The binder covers a largely hydrophobic stretch of its target, a bacterial protein annotated as containing a putative restriction endonuclease domain. This surface consists of one face of a helix, the edge of a neighbouring β-strand and the loops around them.

Target sequence: MSTPPKTFITPEQYLEHERKAEYKSEYYHGEVFAMSGVSRKHDLIAAQLHLLVGQHLRGKKCRWHTADMRVLVAPSGLYTYPDLSATCEEPQYADAHVDTLINPTLIVEITSPS

The starting design, a 70-residue minibinder: RREPMDEDYIQIVDLDEEFFEAVPAALPQALPDDDDELAILIWVRRGGKIYVYRFYGPEVVQIYAYPERR

Predicted starting complex, target first:
């Protein structure tokens, strides 16, 4: 009985579970947080944002991604799905699944005010 | 005698002043003013620092920078 009950989840455990999950979740310091779907207004802004960023980055050495791309926001240790992410250098990934970008140059999120 | 925000804009990696001027202009056309207010948060990694900008309607309301850990 030396192993206490654990609510802490490692990044590796999060990724393993997340790849099988029906819904997206974020991860920060041992905890997993469910993500809500987006509103119509959120989605319309995201579309405009991708148009603007894509027009600006086209022809440069950058690649950008939609909200389906999981990103590690190092050094904070946050794993999330930004509305837009891009890298302007050789992309690096968390592991051989090539599904988690770890060296973003640009992250854009549409957030609620606070 | 310059606003700190103007200087920080000039230092944004891979984005230029024209891009940042266009982002706020697109937002007001897509959002109602009176509820479900949304903002755009931009996080940019450049020169060993992370710059964070927040666009609320047509204005940048918050800018800060902090060092990127190795």
């Amino acid at each position: 009985m030396s192993t206490p009950p654990k609510t802490f989840i490692t990044p590796e455990q999060y990724l393993e579970h997340e790849r099988k999950a029906e819904y997206k979740s974020e991860y920060y310091h041992g905890e997993v947080f469910a993500m809500s779907g987006v509103s119509r207004k959120h989605d319309l802004i995201a579309a405009q944002l991708h148009l603007l960023v894509g027009q600006h980055l086209r022809g440069k050495k950058c690649r950008w991604h939609t909200a389906d791309m999981r990103v590690l926001v190092a050094p904070s240790g946050l794993y999330t799905y930004p509305d837009l992410s891009a890298t302007c250098e050789e992309p690096q990934y968390a592991d051989a699944h090539v599904d988690t970008l770890i060296n973003p140059t640009l992250i854009v999120e549409i957030t609620s005010p606070s | 005698r310059r606003e700190p925000m103007d200087e920080d804009y000039i230092q944004i990696v891979d984005l230029d002043e024209e891009f940042f001027e266009a982002v706020p202009a697109a937002l007001p056309q897509a959002l109602p003013d009176d509820d479900d207010e949304l903002a755009i948060l931009i996080w940019v990694r450049r020169g060993g620092k992370i710059y964070v900008y927040r666009f609320y309607g047509p204005e940048v309301v918050q800018i800060y920078a902090y060092p990127e850990r190795r």

All structures and effects on binding described here come from computational prediction, not from laboratory tests.

At the start, the binder's first strand pairs with the target's strand, using backbone hydrogen bonds from binder A39, L41, W43 and R45 to target T111, E109, I107 and T105, respectively. The binder's first helix lies against the target's helix. Each round alters the parent, meaning the best design so far. Replacements are always in the binder.

We begin with L to M at position 31, a loop residue that grazes target K41 and I45. Predicted binding moves in neither direction. The methionine rests against K41, and one flexible hydrophobic side chain seems to serve as well as another. The parent keeps its leucine.

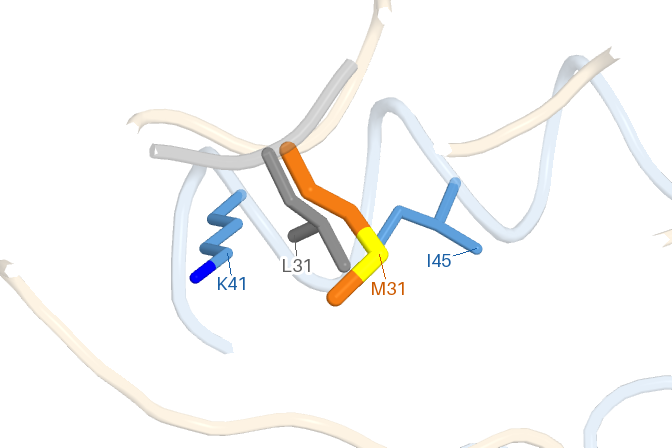
L to M at position 31 beside target K41 and I45, with the old side chain gray, the new one orange and target residues blue. The close-ups each come from a single predicted structure, whose polar contacts are dashed; only those that persist from model to model count as bonds in the text.

Round 2 replaces D with N at loop position 16, where the aspartate only brushes target H56. Modelled affinity shows no real departure from the parent, which stays. The asparagine has no lasting contact, and the binder repositions: F19 leaves target V53 and H56, while the backbone at positions 20 and 21 forms hydrogen bonds to H56 and, from 21, to K60. These gains and losses may cancel.

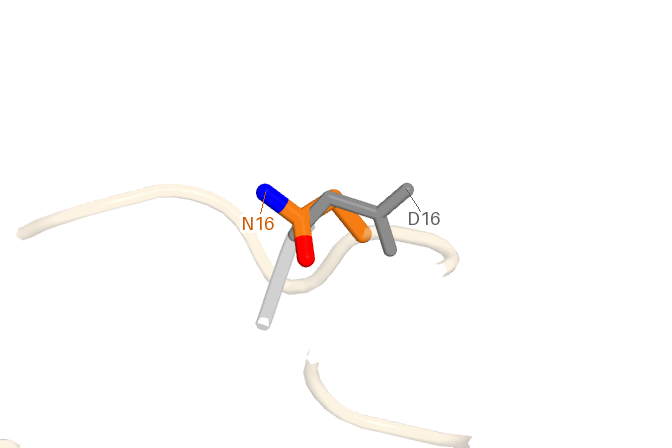
D to N at position 16, with the old binder overlaid on the new pose and no target residue near enough to draw.

Round 3 combines W to Q at position 43 with V to S at position 44, both in the first strand. The tryptophan lies against target V73 and P104 through I107, while the valine lightly touches T105 and L106. The predicted change in binding is a large decrease, and both are dropped. No reliable bound arrangement emerges. Making two hydrophobic side chains polar probably undermines the strand pairing, though we cannot divide the blame.

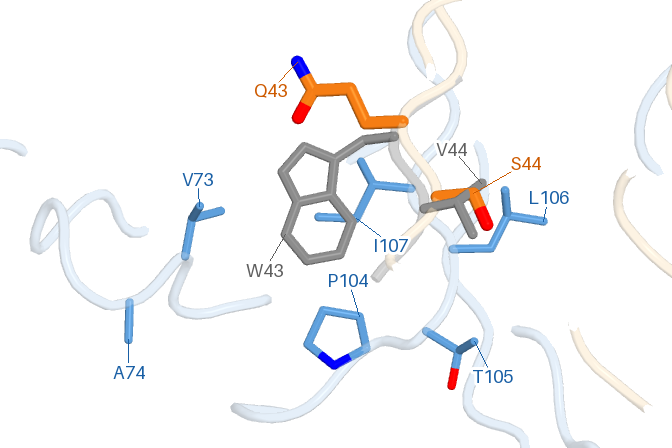
W to Q at position 43 and V to S at position 44, with target V73, A74 and P104 through I107.

Round 4 replaces R with P at position 69, in the binder's tail, which just reaches target P75. For this variant, computed affinity holds steady. The new proline sits against P75, but this peripheral contact apparently adds little, and the parent is unchanged.

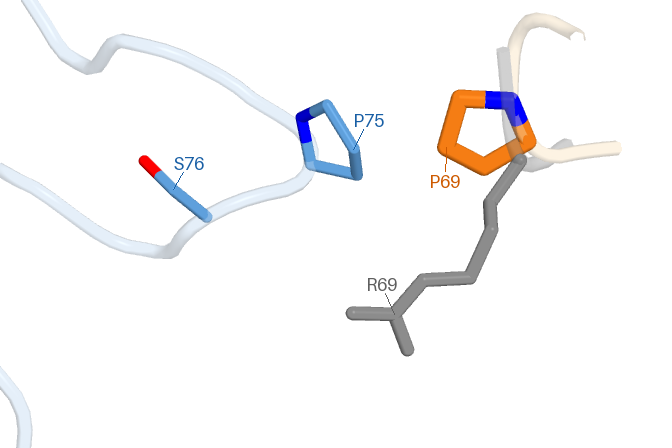
R to P at position 69, near target P75 and S76.

Round 5 replaces L with F at position 15, a loop residue resting on target L106. The variant is predicted to bind more strongly than the parent. The phenylalanine reaches H56, L57, C88 and T105 as well as L106, so the larger ring likely fills a recess between the target's helix and strand. Binder D14 also gains contact with target C62, binder I42 meets L106, and binder D34 forms a salt bridge with target K41. This design becomes the parent.

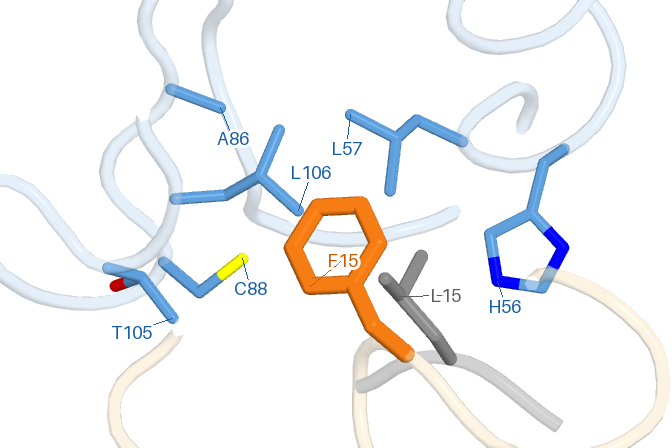
L to F at position 15, among target H56, L57, A86, C88, T105 and L106.

Round 6 pairs A to R at position 26 with W to M at position 43. The alanine, in the first helix, touches target Q48 and L49, and the tryptophan covers P104 through I107. Predicted binding turns sharply downward, so neither is kept. The complex cannot be modelled with confidence. As in round 3, the broad aromatic ring is gone, which suggests that it matters, but a long, charged arginine beside L49 could also be responsible.

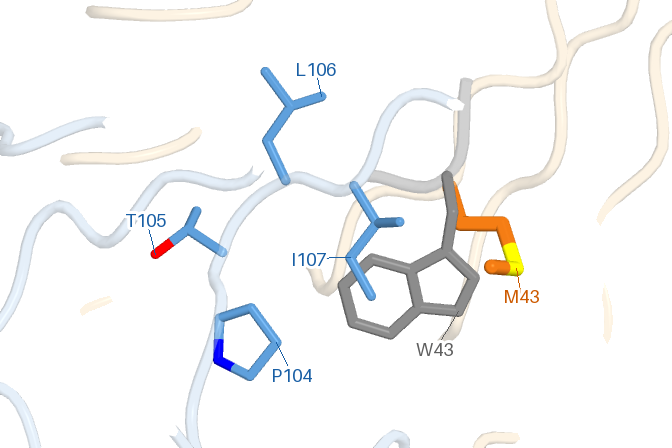
W to M at position 43, with target P104 through I107.

Round 7 replaces F with D at position 15, where the ring contacts target H56, L57, C88, T105 and L106. Modelled affinity declines steeply from the parent, which keeps F15. The aspartate finds no stable partner, the binder moves, and its D14 loses target H56, C62 and C88. A short, charged side chain is presumably unable to fill this recess and costly to strip of water.

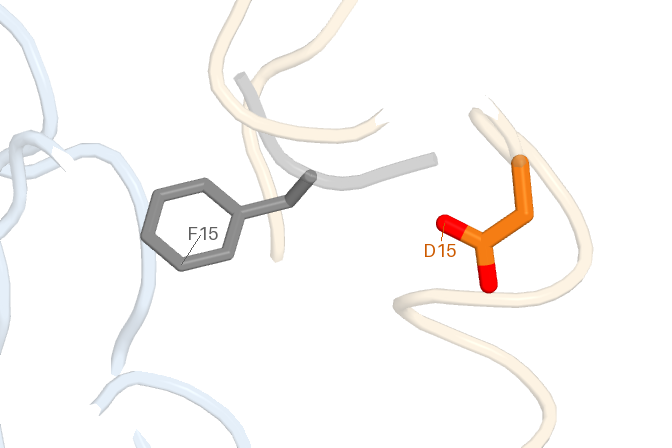
F to D at position 15, with the old binder overlaid on the new pose and no target residue near enough to draw.

Round 8 replaces L with E at strand position 41, whose backbone hydrogen-bonds to that of target E109. The computed change in binding is essentially nil, and the leucine stays. Glutamate keeps the same bond, although binder W43 and V44 lose some contacts nearby. Position 41 seems to work through its backbone, which would explain why it accepts such different chemistry.

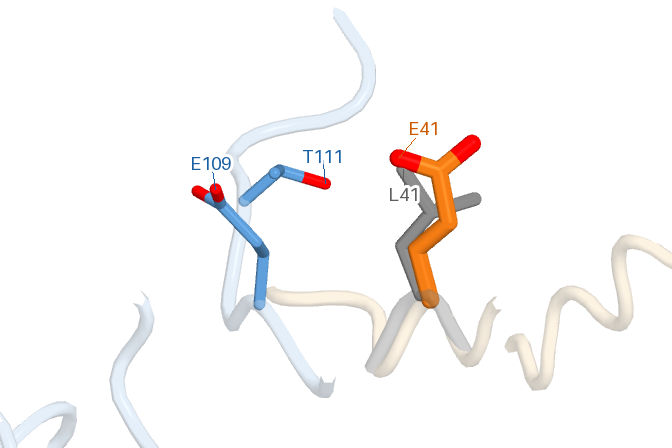
L to E at position 41, beside target E109 and T111.

Round 9 replaces V with I at helix position 23, in faint contact with target L49 and L52. For this variant, predicted affinity stays level, so the parent stands. The extra carbon settles against L49, but binder F19 loses L52, perhaps trading one hydrophobic contact for another.

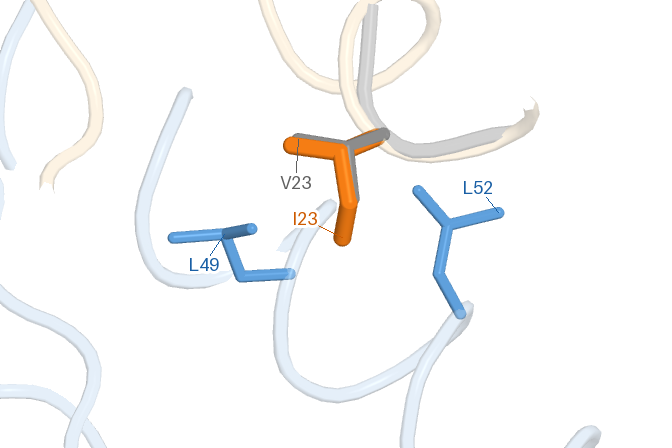
V to I at position 23, facing target L49 and L52.

Round 10 replaces A with N at position 26, which lies against target Q48 and L49. The variant is predicted to bind far less strongly than the parent and is discarded. The asparagine touches L52 instead, and binder L27 slides from I45 to Q48, L49 and L52. Binder F15 also loses H56, and F19 loses L52. A polar amide probably suits this leucine-rich patch poorly and displaces the helix.

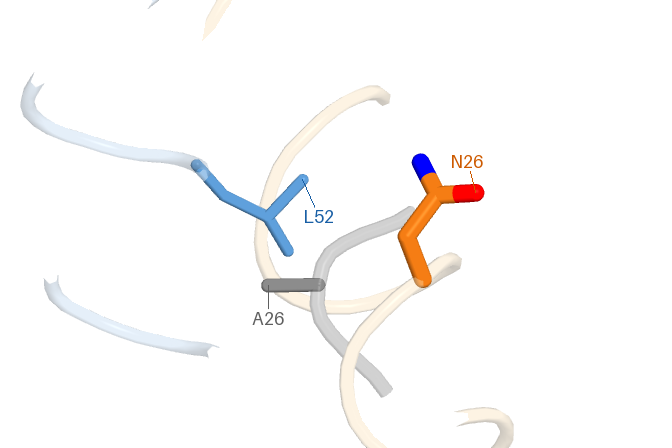
A to N at position 26 near target L52, with the old binder overlaid on the new pose.

Round 11 replaces V with L at strand position 44, which rests on target L106. Predicted binding goes neither up nor down, and the valine remains. Leucine adds contact with T105, while binder I40 loses target L49. There seems to be room for a slightly larger hydrophobic side chain, but no net reward.

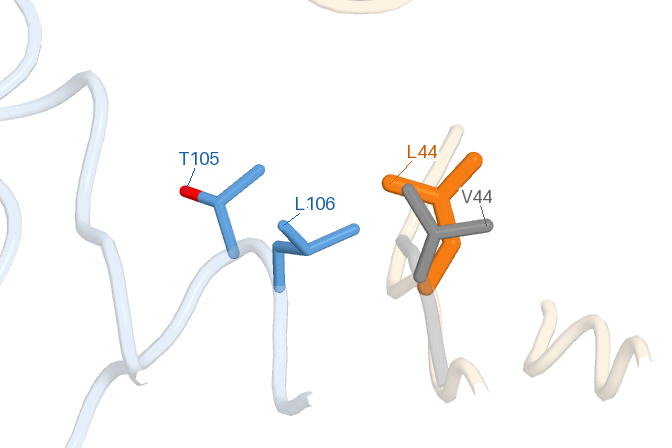
V to L at position 44, beside target T105 and L106.

Round 12 replaces F with M at helix position 19, where the ring spans target L52, V53, H56 and L106. Modelled affinity falls far below that of the parent, which is retained. The methionine holds no consistent contact and the binder changes position, with L31 and P32 meeting target I45 and D14 losing its partners. Hydrophobicity alone appears insufficient here, and the flat, rigid shape of the ring probably matters.

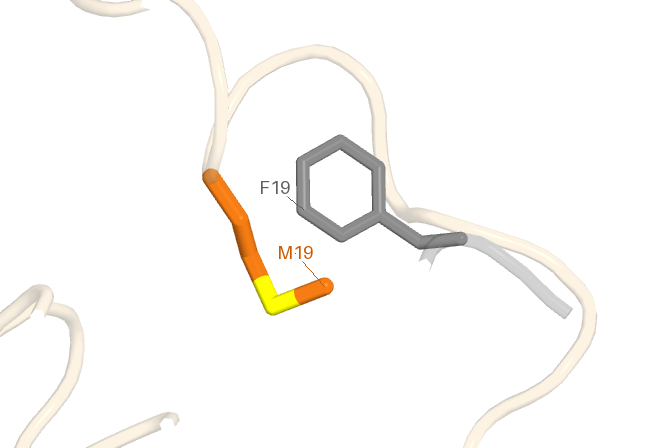
F to M at position 19, with the old binder overlaid on the new pose and no target residue near enough to draw.

Round 13 replaces I with H at position 40, which reaches from the binder's strand to I45 and L49 on the target's helix. The predicted effect on binding is a large decrease, so the isoleucine stays. No dependable complex is obtained. A polar ring is likely a poor fit among these aliphatic side chains.

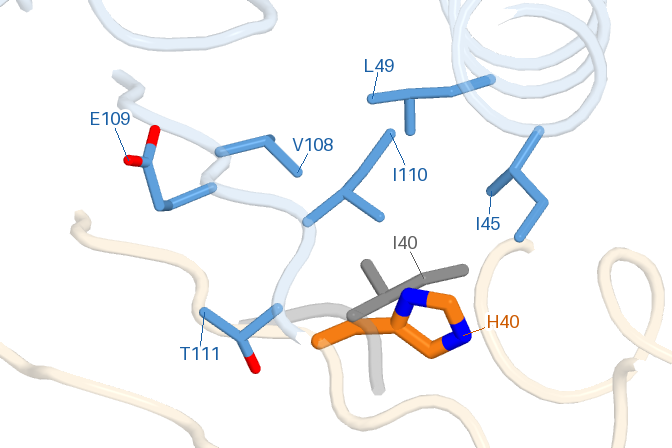
I to H at position 40, with target I45, L49 and V108 through T111.

Round 14 makes two loop replacements, E to M at position 37 and L to I at position 38. The glutamate skims target T111 through P113, and the leucine contacts K41, H42, I45 and I110. For the double variant, computed affinity is about the same, and neither is adopted. Methionine leans on P113, which binder Y56 no longer touches, while isoleucine keeps only K41 and I45. Small opposing effects may be hidden in this result.

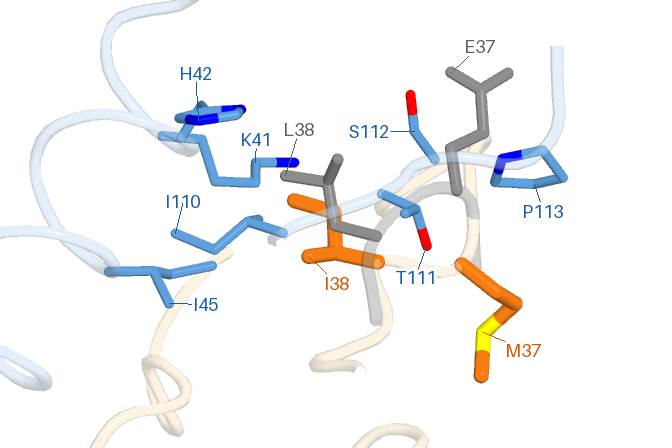
E to M at position 37 and L to I at position 38, with target K41, H42, I45 and I110 through P113.

Round 15 combines F to Y at position 19 with R to I at position 54. The phenylalanine contacts target L52, V53, H56 and L106, whereas the arginine, in the second strand, hardly reaches P113. The variant is expected to bind much less strongly than the parent, and both are dropped. Its placement on the target is uncertain. Burying the tyrosine's hydroxyl may be costly, which would fit the sensitivity seen in round 12, but position 54 could contribute.

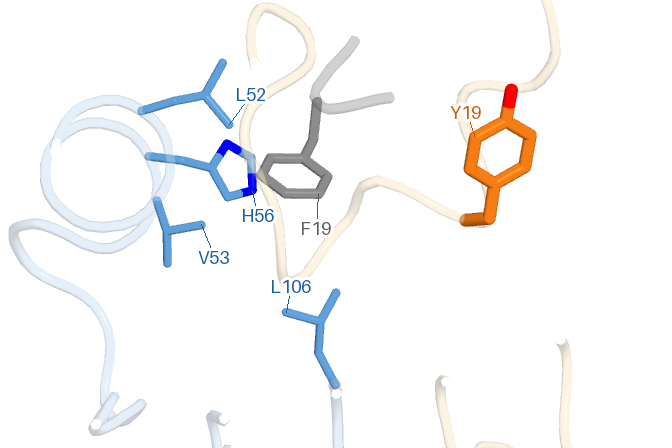
F to Y at position 19 with target L52, V53, H56 and L106, the variant overlaid on the earlier design's pose.

Round 16 pairs A to I at position 26 with L to W at position 38. The alanine touches target Q48 and L49, and the leucine touches K41, H42, I45 and I110. Predicted binding moves upward, and this variant becomes the parent. Isoleucine adds L52, while tryptophan keeps the leucine's partners and extends over T111, S112 and P113. Binder Q29 and A30 gain contacts on the target's helix, as P28 and I40 lose theirs. Both larger side chains plausibly bury more surface, but neither can be credited separately.

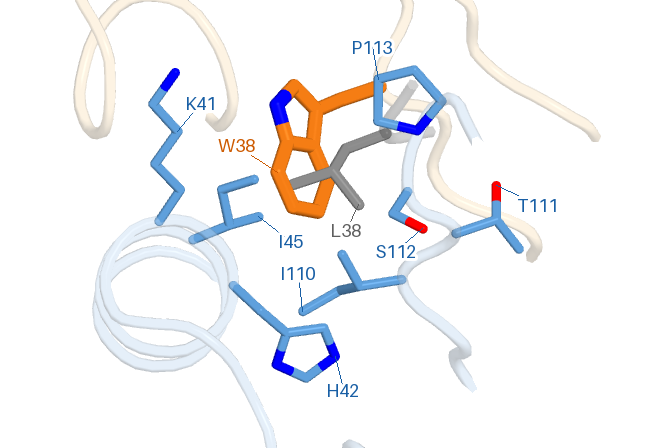
L to W at position 38, among target K41, H42, I45 and I110 through P113.

Round 17 combines I to W at position 26 with A to L at strand position 39. The isoleucine contacts target Q48, L49 and L52, and the alanine's backbone makes two hydrogen bonds to T111. Modelled affinity drops well below the parent's, so neither is carried forward. Tryptophan misses L49, position 39 keeps only its backbone-to-backbone bond, and binder F19, Q29 and A30 each lose a contact. Excess bulk at either site could be prying the interface apart.

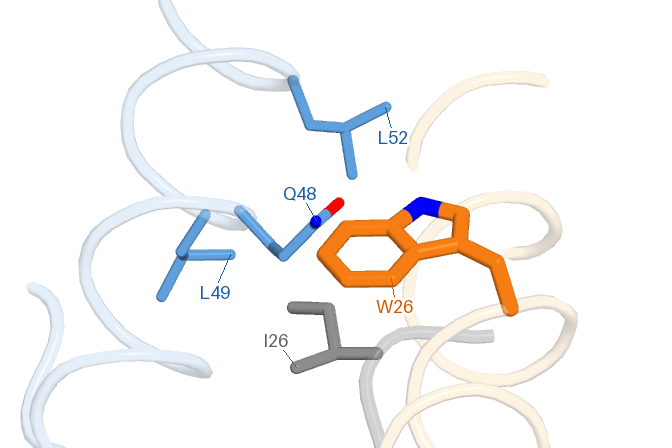
I to W at position 26 with target Q48, L49 and L52, the old binder overlaid on the new pose.

Round 18 combines A to I at helix position 30 with A to K at position 39. The first alanine sits against target L44, I45 and Q48, and the second is hydrogen-bonded to T111. The predicted change in binding is a large decrease, and the parent stands. Isoleucine reaches no new partners, while binder F19, Q29 and L31 each lose one. Lysine forfeits the same bond to T111 as leucine did. This hints that position 39 needs to be small, though it was never changed alone.

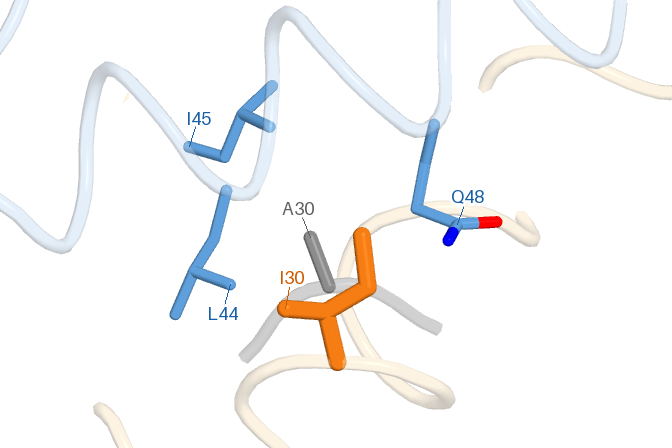
A to I at position 30, against target L44, I45 and Q48.

The best design overall comes from round 16 and carries F15, I26 and W38. Its interface is modelled with confidence, and it is predicted to bind far better than the starting design.

Final sequence: RREPMDEDYIQIVDFDEEFFEAVPAILPQALPDDDDEWAILIWVRRGGKIYVYRFYGPEVVQIYAYPERR

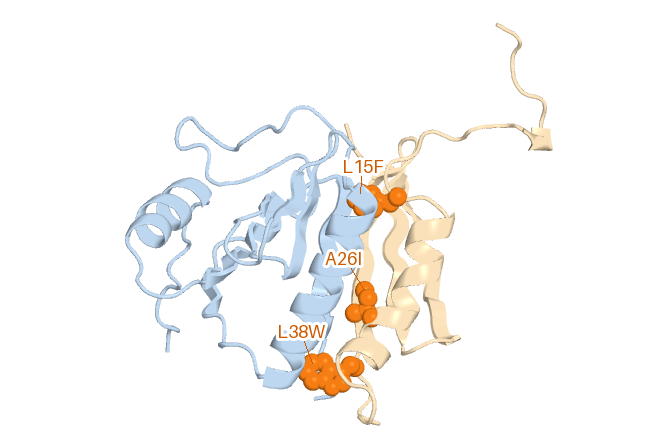
The whole final complex, with the target pale blue, the binder pale orange and the side chains that differ from the start as orange spheres.

For this target, the predictions favor a paired strand flanked by well-fitted hydrophobic side chains. Binder positions 39, 41, 43 and 45 supply the backbone hydrogen bonds, and the best design keeps a small alanine at 39, a broad tryptophan at 43 and an arginine at 45 that forms a salt bridge with target E89. The clearest preferences are for phenylalanine at 15, between target L57 and L106, and at 19, against V53 and H56. Isoleucine at 26 and tryptophan at 38 are favored as a pair, covering the target's helix near L49 and the region from K41 to P113, respectively. Binder positions 16, 23, 31, 37, 41, 44 and 69 accept at least one alternative with little predicted effect.

The predictions argue against polar or charged side chains at 15, 26 and 40, and against a flexible methionine at 19. Less certainly, because these replacements came in pairs, they disfavor tyrosine at 19, tryptophan at 26, giving up the tryptophan at 43, and enlarging the alanines at 30 and 39.